# Shaping a minibinder against a GXWXG protein

The target is a GXWXG protein from Rhodococcus hoagii, possibly a single domain of it. The binder is a 73-residue miniprotein.

Target sequence: MNVRDEVAALRARTDRIDPRELDSIWDRLAPCRPVDLIGYRWRGFDFDTGHRTSGLLRRAHWYGKAFASESDVQPLLCRSEDGQLFSDIGTGHGEASLWEVVFRGEVTATMVYDGMPVFDHFKKVDDDTVIGVMNGKGTLVFDGGEHFWFGLERDVAL

Starting binder: MEGYTLFVALAKHEDPSKPPLLVLVNAPKDATEEELRKLMEEALEEAGVENYYIAKILGGDPPKTIPELKKER

Co-folded model of the target and the binder:
Amino acid sequence: MNVRDEVAALRARTDRIDPRELDSIWDRLAPCRPVDLIGYRWRGFDFDTGHRTSGLLRRAHWYGKAFASESDVQPLLCRSEDGQLFSDIGTGHGEASLWEVVFRGEVTATMVYDGMPVFDHFKKVDDDTVIGVMNGKGTLVFDGGEHFWFGLERDVAL
Amino acid sequence: MEGYTLFVALAKHEDPSKPPLLVLVNAPKDATEEELRKLMEEALEEAGVENYYIAKILGGDPPKTIPELKKER
């Protein structure tokens, strides 16, 4: 089974996912470049590993992220009750920027929050899908010693 | 790991037209600059990154200065 099919299978899972399954998949993904993300709005999804961030994003009605340029990233596009998208700048203490970062032995595109030490590293599943892993300082990002794992699907051009 | 935190560095290419990189390492909170630089240089080597040097170690905290550092040479 190729890694693209394995990701699709994890997205269809109805039981708790062991984060080590995601670590194994991550190692086989291609590095993501900033150019792979820029120019688009991306719809977010997560993996049910039990990480508290899933609940936080659900309560905030998180839709996804938009990457207008390396210096103009909206990490927390959320849906209001009237169905409109807005950029939440309270939760992330501002917005974000996009960098190339050395992580786990390779260089990959990473979103960095402007106002807190949180780093979302990305690797490619294909042109329309990336997997993200949230990194950063201790209790801000880790739950039981585990990273938060999520994904983005390409939505619309900006 | 207790007593460890994340440190961030700006790495620049020897050719100033090349884009900068960030390097992230987990290290003891009391790590010296020399110890951090060594870990960060090892991380660059592990990633196969050549011709970059550690230009600035950011400690643990200043994410709001990172976009501005992208503009520095």
């Amino acid at each position: 089974m190729n890694v693209r099919d394995e990701v699709a299978a994890l997205r269809a899972r109805t039981d708790r996912i062991d984060p080590r399954e995601l670590d194994s998949i991550w190692d086989r993904l291609a590095p993501c470049r900033p150019v792979d993300l820029i120019g688009y709005r991306w719809r977010g999804f997560d993996f049910d590993t039990g990480h508290r961030t899933s609940g936080l994003l659900r309560r905030a009605h998180w839709y996804g992220k938009a990457f207008a340029s390396e210096s103009d990233v909206q990490p927390l596009l959320c849906r209001s009750e009237d169905g409109q998208l807005f950029s939440d700048i309270g939760t992330g203490h501002g917005e974000a920027s996009l960098w190339e970062v050395v992580f786990r032995g390779e260089v990959t595109a990473t979103m960095v929050y402007d106002g807190m030490p949180v780093f979302d590293h990305f690797k490619k599943v294909d042109d329309d899908t990336v997997i993200g892993v949230m990194n950063g300082k201790g209790t801000l990002v880790f739950d039981g010693g585990e990273h938060f794992w999520f994904g983005l699907e390409r939505d619309v051009a900006l | 790991m207790e007593g460890y935190t994340l440190f961030v560095a700006l790495a620049k290419h020897e050719d100033p037209s090349k884009p900068p990189l960030l390097v992230l390492v987990n290290a003891p909170k009391d790590a010296t600059e020399e110890e951090l630089r060594k870990l960060m240089e090892e991380a660059l080597e592990e990633a196969g990154v050549e011709n970059y040097y550690i230009a600035k170690i950011l400690g643990g905290d200043p994410p709001k200065t990172i976009p501005e550092l992208k503009k520095e040479r």

The site on the target includes a strand running through W99, E100, V101 and V102, nearby strand residues such as F119, and loops carrying E70, G105, P117 and K137. All structures and binding outcomes here were computed, not measured.

## Step 1: P19H + L24Y

The binder's loop residue P19 grazed target E100, while L24, on its second strand, rested against target V101 and F119. The predicted interaction suffered badly, and the starting design stayed.

Y24 kept the same partners and H19 only brushed target E70, but binder V8 lost target F119 and binder I66 lost target W99. Tyrosine may have crowded this hydrophobic patch, though either mutation could be responsible.

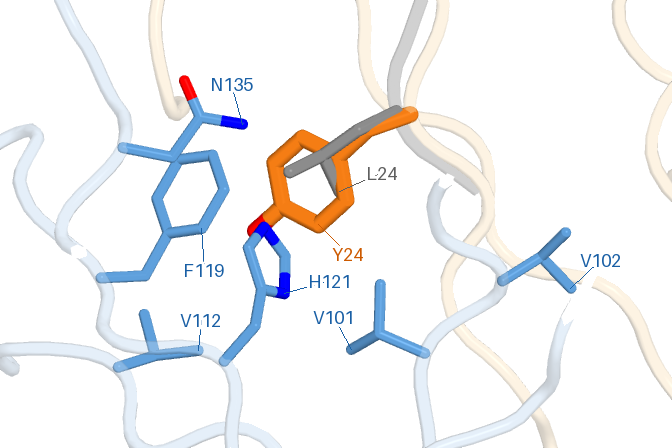
L24Y near target V101 and F119, with the old side chain in gray, the new one in orange and target residues in blue. Here and below, any dashes link polar atoms that lie close in one sampled model; only those that persist from model to model count as bonds in the text.

## Step 2: L6W + L21F

L6, on the first strand, lay against target F119 and G136, and L21, on the second, against target E100 and V107. The short version: likely much worse binding, so neither was kept.

W6 hydrogen-bonded to target N135 but left F119, while F21 kept the leucine's partners. Perhaps tryptophan was too large to sit beside F119, although its effect was not isolated.

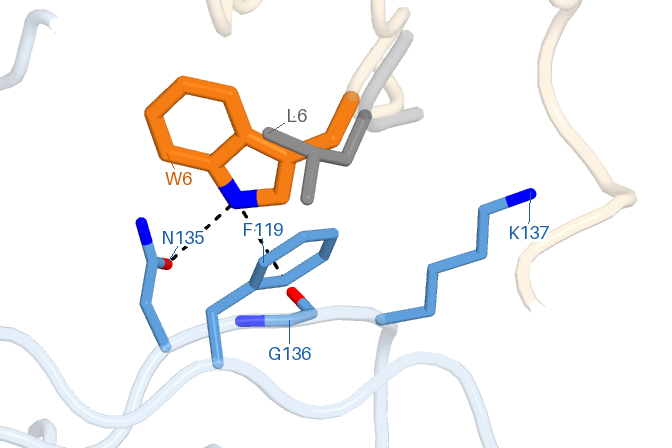
L6W with target F119, N135 and G136.

## Step 3: G60E + P63W

G60, in a loop, skimmed target P117 and K137. P63, in the second helix, met target M116 and P117. With both mutations in place, predicted binding rose, making this the best design so far.

W63 extended the contact to target G115 and K137, and E60 made a backbone hydrogen bond to K137. Binder K70 also switched its salt bridge from target E70 to D114. The broad indole ring plausibly covered the loop better than proline, but the pair shares the credit.

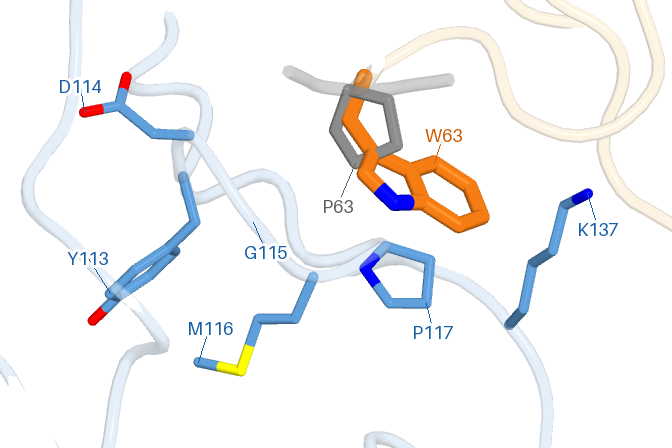
P63W with target G115, M116, P117 and K137.

## Step 4: L21N + R73Q

L21 touched target E100 and V107. The terminal R73 lay against target E70 and W99 and hydrogen-bonded to S71 and the backbones of E70 and L98. Set against the best design so far, the variant's computed affinity came out behind, and it was dropped.

N21 gained a hydrogen bond to the target's V102 backbone but lost V107, and Q73 only grazed W99. The new bond may not have repaid the lost hydrophobic contact and arginine network.

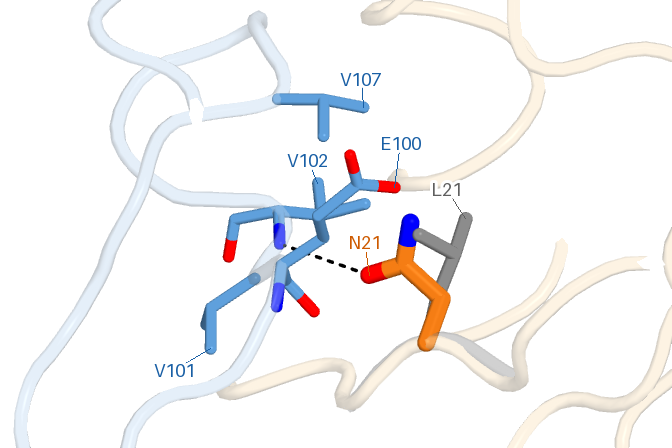
L21N with target E100, V102 and V107.

## Step 5: P19K + K70M

P19 still made only glancing contact with target E100, and binder K70, in the second helix, formed a salt bridge with target D114. The modelled interaction benefited, and both mutations were carried forward.

K19 formed a salt bridge with target E70, while M70 settled against target E70, S71, S97 and W99. Binder I66 reached target F119, although R73 lost some contacts. The pair seems to have divided the work, with lysine meeting an acid and flexible, nonpolar methionine covering tryptophan.

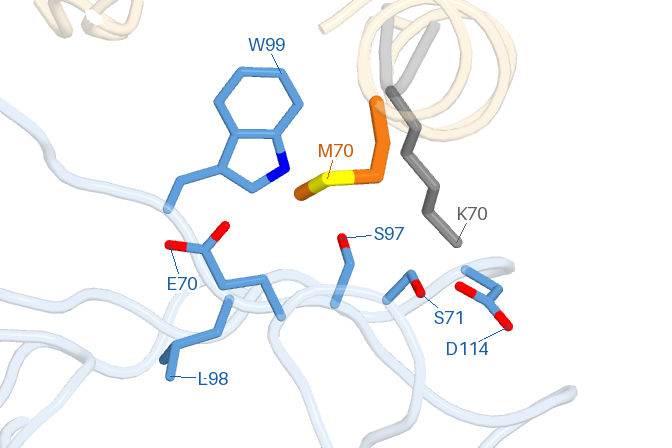
K70M with target E70, S71, S97, W99 and D114.

## Step 6: L22P + P62F

L22 touched target W99 and V101, and its backbone paired the binder's second strand with target E100 and V102. P62, in the second helix, just reached target K137. In short, binding was likely worse, and the pair was discarded.

F62 found target F119, but P22 lost W99 and the hydrogen bond to E100, and the K19 salt bridge disappeared. Proline has no backbone NH to donate, so disrupted strand pairing is a likely cause.

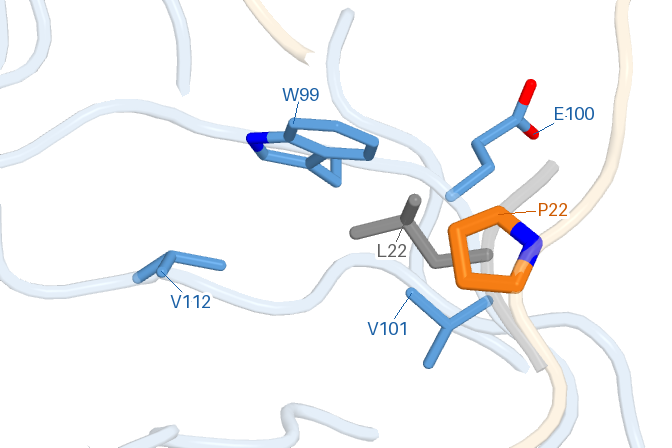
L22P with target W99, E100 and V101.

## Step 7: L24N + W63V

L24 sat against target V101 and F119, while W63 covered target G115 through P117, plus K137. With these substitutions, predicted binding fell, so neither stayed.

N24 traded F119 for target H121 and a backbone hydrogen bond with V102. V63 retained only G115 and M116. Both changes removed hydrophobic surface, which may explain the decline, as may the loss of the K19 salt bridge and L22's bond to target E100.

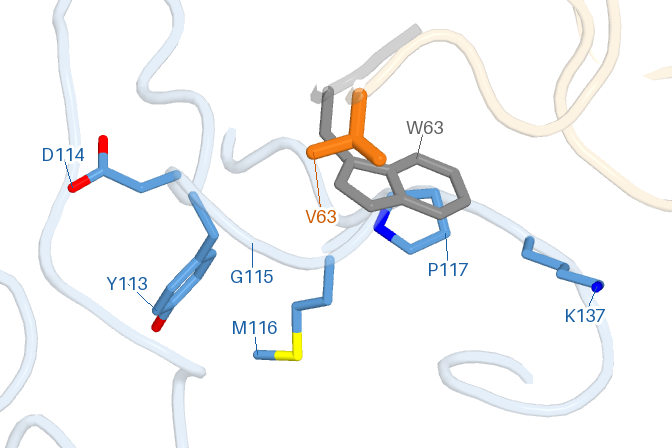
W63V with target G115, M116, P117 and K137.

## Step 8: P62W

P62 offered little beyond its light touch on target K137. The variant's predicted affinity came out ahead, and it became the best design so far.

W62 lay against target P117, F119 and K137, while binder L6 gave up K137. Here the gain belongs to a single mutation. Tryptophan probably suits the spot because its flat face can meet a proline ring, a phenyl ring and the nonpolar stem of lysine.

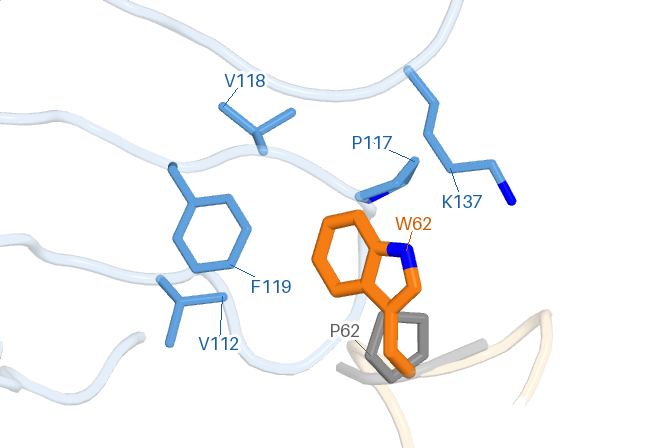
P62W with target P117, F119 and K137.

## Step 9: L44A + A47L

In the first helix, L44 brushed target V102 and A47 sat against target G105 and E106. The computed interaction suffered, and the variant was set aside.

A44 made no consistent contact, while L47 added V102 to the alanine's partners. The contacts do not clearly explain the result. Leucine may have been awkward so near the target's backbone, or removing L44 may have loosened the binder's own core.

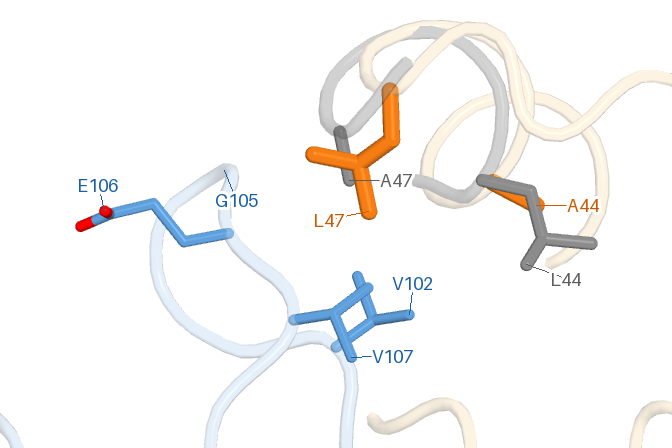
L44A + A47L with target V102, G105 and E106.

## Step 10: M40Y + E46K

Also in the first helix, M40 had no lasting contact with the target, and E46 touched target G105. The short version: likely no change in binding, and neither was adopted.

Y40 remained off the interface and K46 still met G105. Reversing the charge seemed to matter little, which fits a contact with an uncharged glycine.

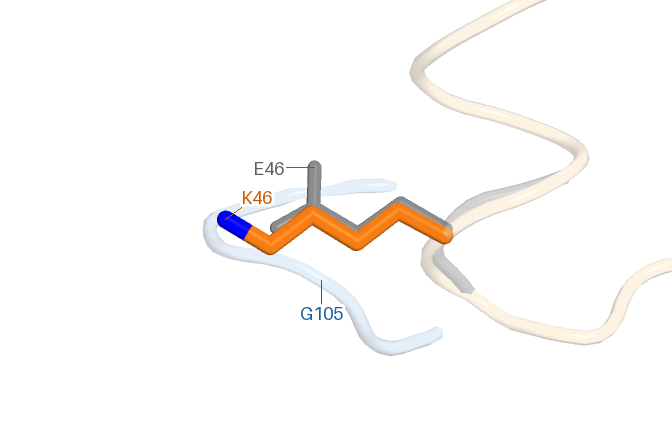
E46K beside target G105.

## Step 11: L22G + A47K

L22 combined strand pairing with side-chain contacts to target W99 and V101, while A47 nestled against target G105 and E106. With both replaced, modelled binding fell, and the originals stayed.

G22 kept the backbone hydrogen bonds but lost the packing. K47 made no stable contact, despite the acidic E106. Either loss could account for the outcome, and glycine's flexibility may also have weakened the strand.

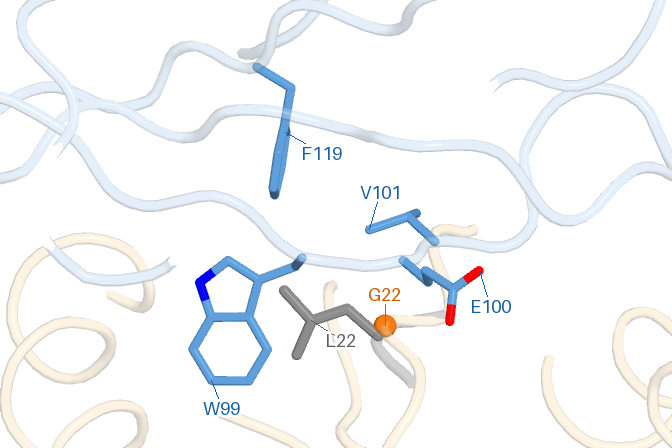
L22G with target W99, E100 and V101.

## Step 12: W62P + W63P

W62 covered target P117, F119 and K137, and W63 covered target G115, M116 and P117. Predicted affinity came out far behind the best design so far, so the tryptophans were retained.

With the original prolines restored, P63 kept the same partners, but P62 held only K137 and binder I66 lost target F119. This agrees with step 8 on the value of W62, without separating out the share of W63.

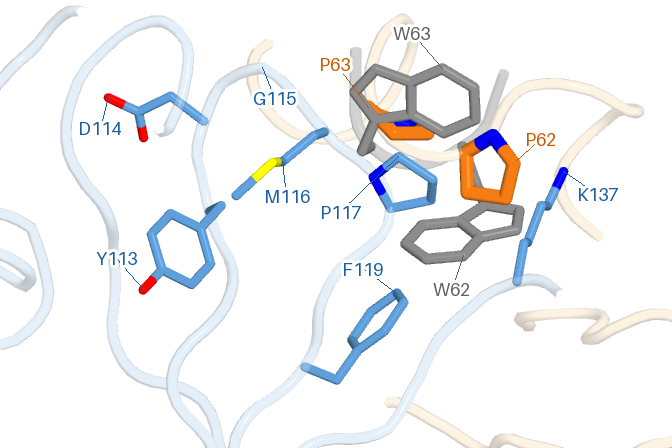
W62P + W63P with target M116, P117, F119 and K137.

## Step 13: L6M + R73Q

L6 touched target F119 and G136. R73 now formed a salt bridge with target E70 and lay against W99. The predicted interaction was essentially unaffected, and the best design so far stood.

M6 kept both partners, as suits a similarly sized hydrophobic residue. Q73 lost the salt bridge and only skimmed W99, suggesting that the arginine was dispensable. That casts suspicion on L21N in step 4, although that design lacked K19.

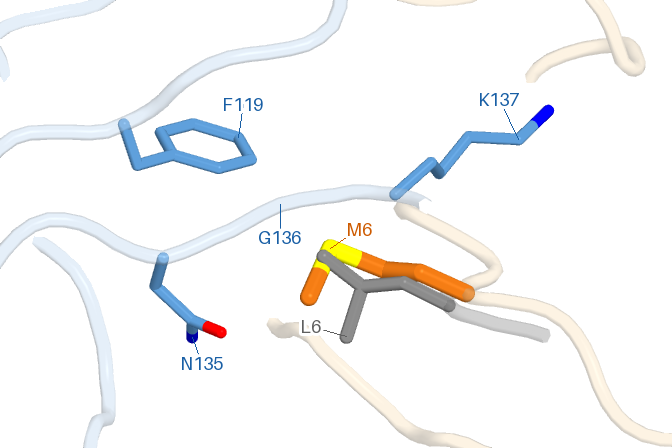
L6M with target F119 and G136.

## Step 14: A47R + L69E

A47 adjoined target G105 and E106, and L69, in the second helix, touched target W99. The upshot was likely worse binding, and both were rejected.

R47 had no persistent target contact, while E69 still met W99. Every variant with a larger residue at 47 fared worse, hinting at limited room, but each carried a second mutation. Here, placing a charge against W99 may also have hurt.

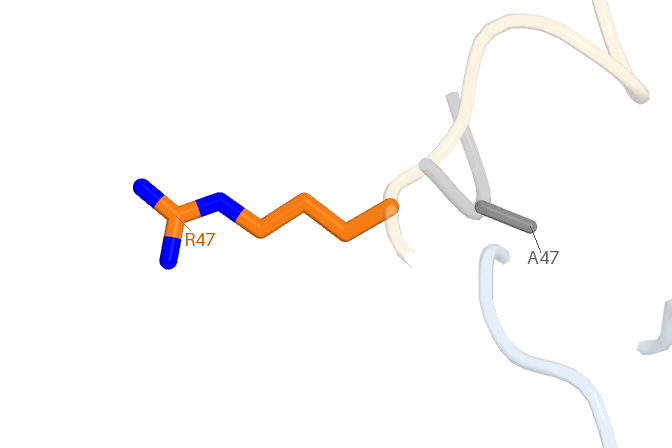
A47R, with the old binder laid onto the new pose and no target residue close enough to be drawn.

## Step 15: L22Q + L44F

L22 lay against target W99 and V101, and L44 lightly touched target V102. With the new pair in place, computed binding stayed about level, and neither was carried forward.

Q22 preserved both the packing and the strand pairing, and F44 made fuller contact with V102. Alongside the proline and glycine variants, this suggests that position 22 needs a backbone NH and a reasonably long side chain, which can have a polar tip.

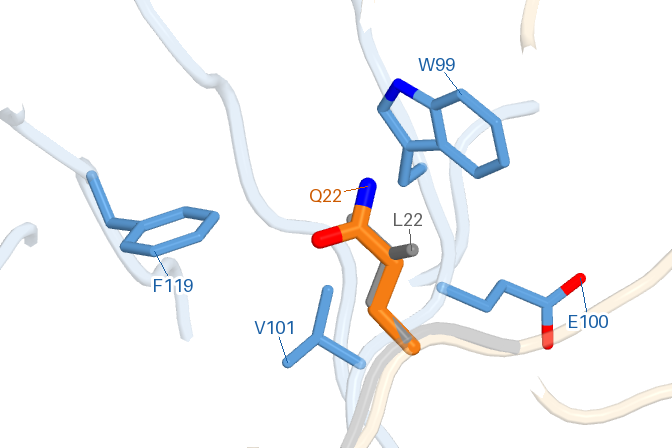
L22Q with target W99, E100 and V101.

## Step 16: L44S + E46I

L44 grazed target V102, and E46 rested on target G105. The variant's expected affinity came out roughly even, leaving the best design so far unchanged.

S44 and I46 only brushed those same partners. Position 44 thus appeared to tolerate both small and large residues, making A47L the likelier cause in step 9.

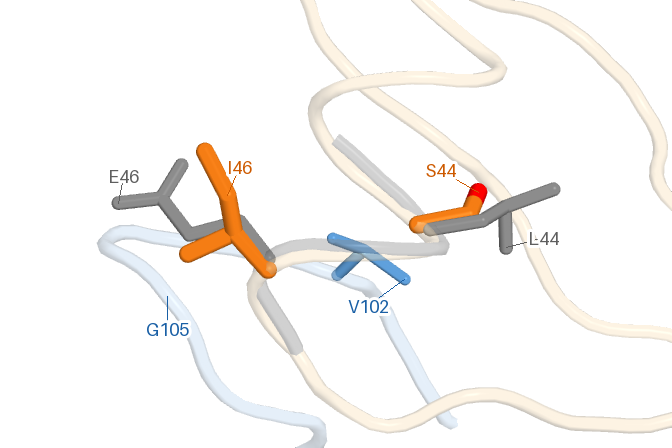
L44S + E46I with target V102 and G105.

## What this target wants from a binder

The overall best was the step 8 design, carrying P19K + G60E + P62W + P63W + K70M. It was predicted to bind far better than the start, with a confidently modelled interface.

Final binder: MEGYTLFVALAKHEDPSKKPLLVLVNAPKDATEEELRKLMEEALEEAGVENYYIAKILGEDWWKTIPELMKER

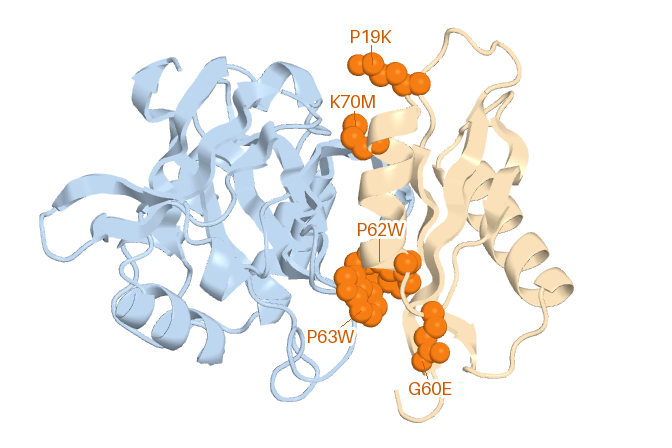
The final complex, with the target in pale blue, the binder in pale orange and side chains that differ from the start as orange spheres.

The predictions favor a binder strand paired with target E100 and V102 through position 22, with leucine or glutamine there and leucines at 21 and 24. Around target F119, they favor medium-sized hydrophobic residues at binder positions 6, 24 and 66.

Tryptophan at binder position 62 has the clearest support, spanning target P117, F119 and K137. Other favored choices arrived in pairs: W63 over the target's G115–P117 loop with E60 beside K137, and M70 against target W99 with K19 facing target E70. Binder position 47 seems best kept small, while 40, 44, 46 and 73 appear permissive.

On the evidence of paired mutations, the predictions discourage proline or glycine at 22, bulky aromatics at 6, 21 and 24, asparagine at 21 or 24, and a charge at 69. Above all, they favor covering the target's hydrophobic surface while keeping the strand pairing intact.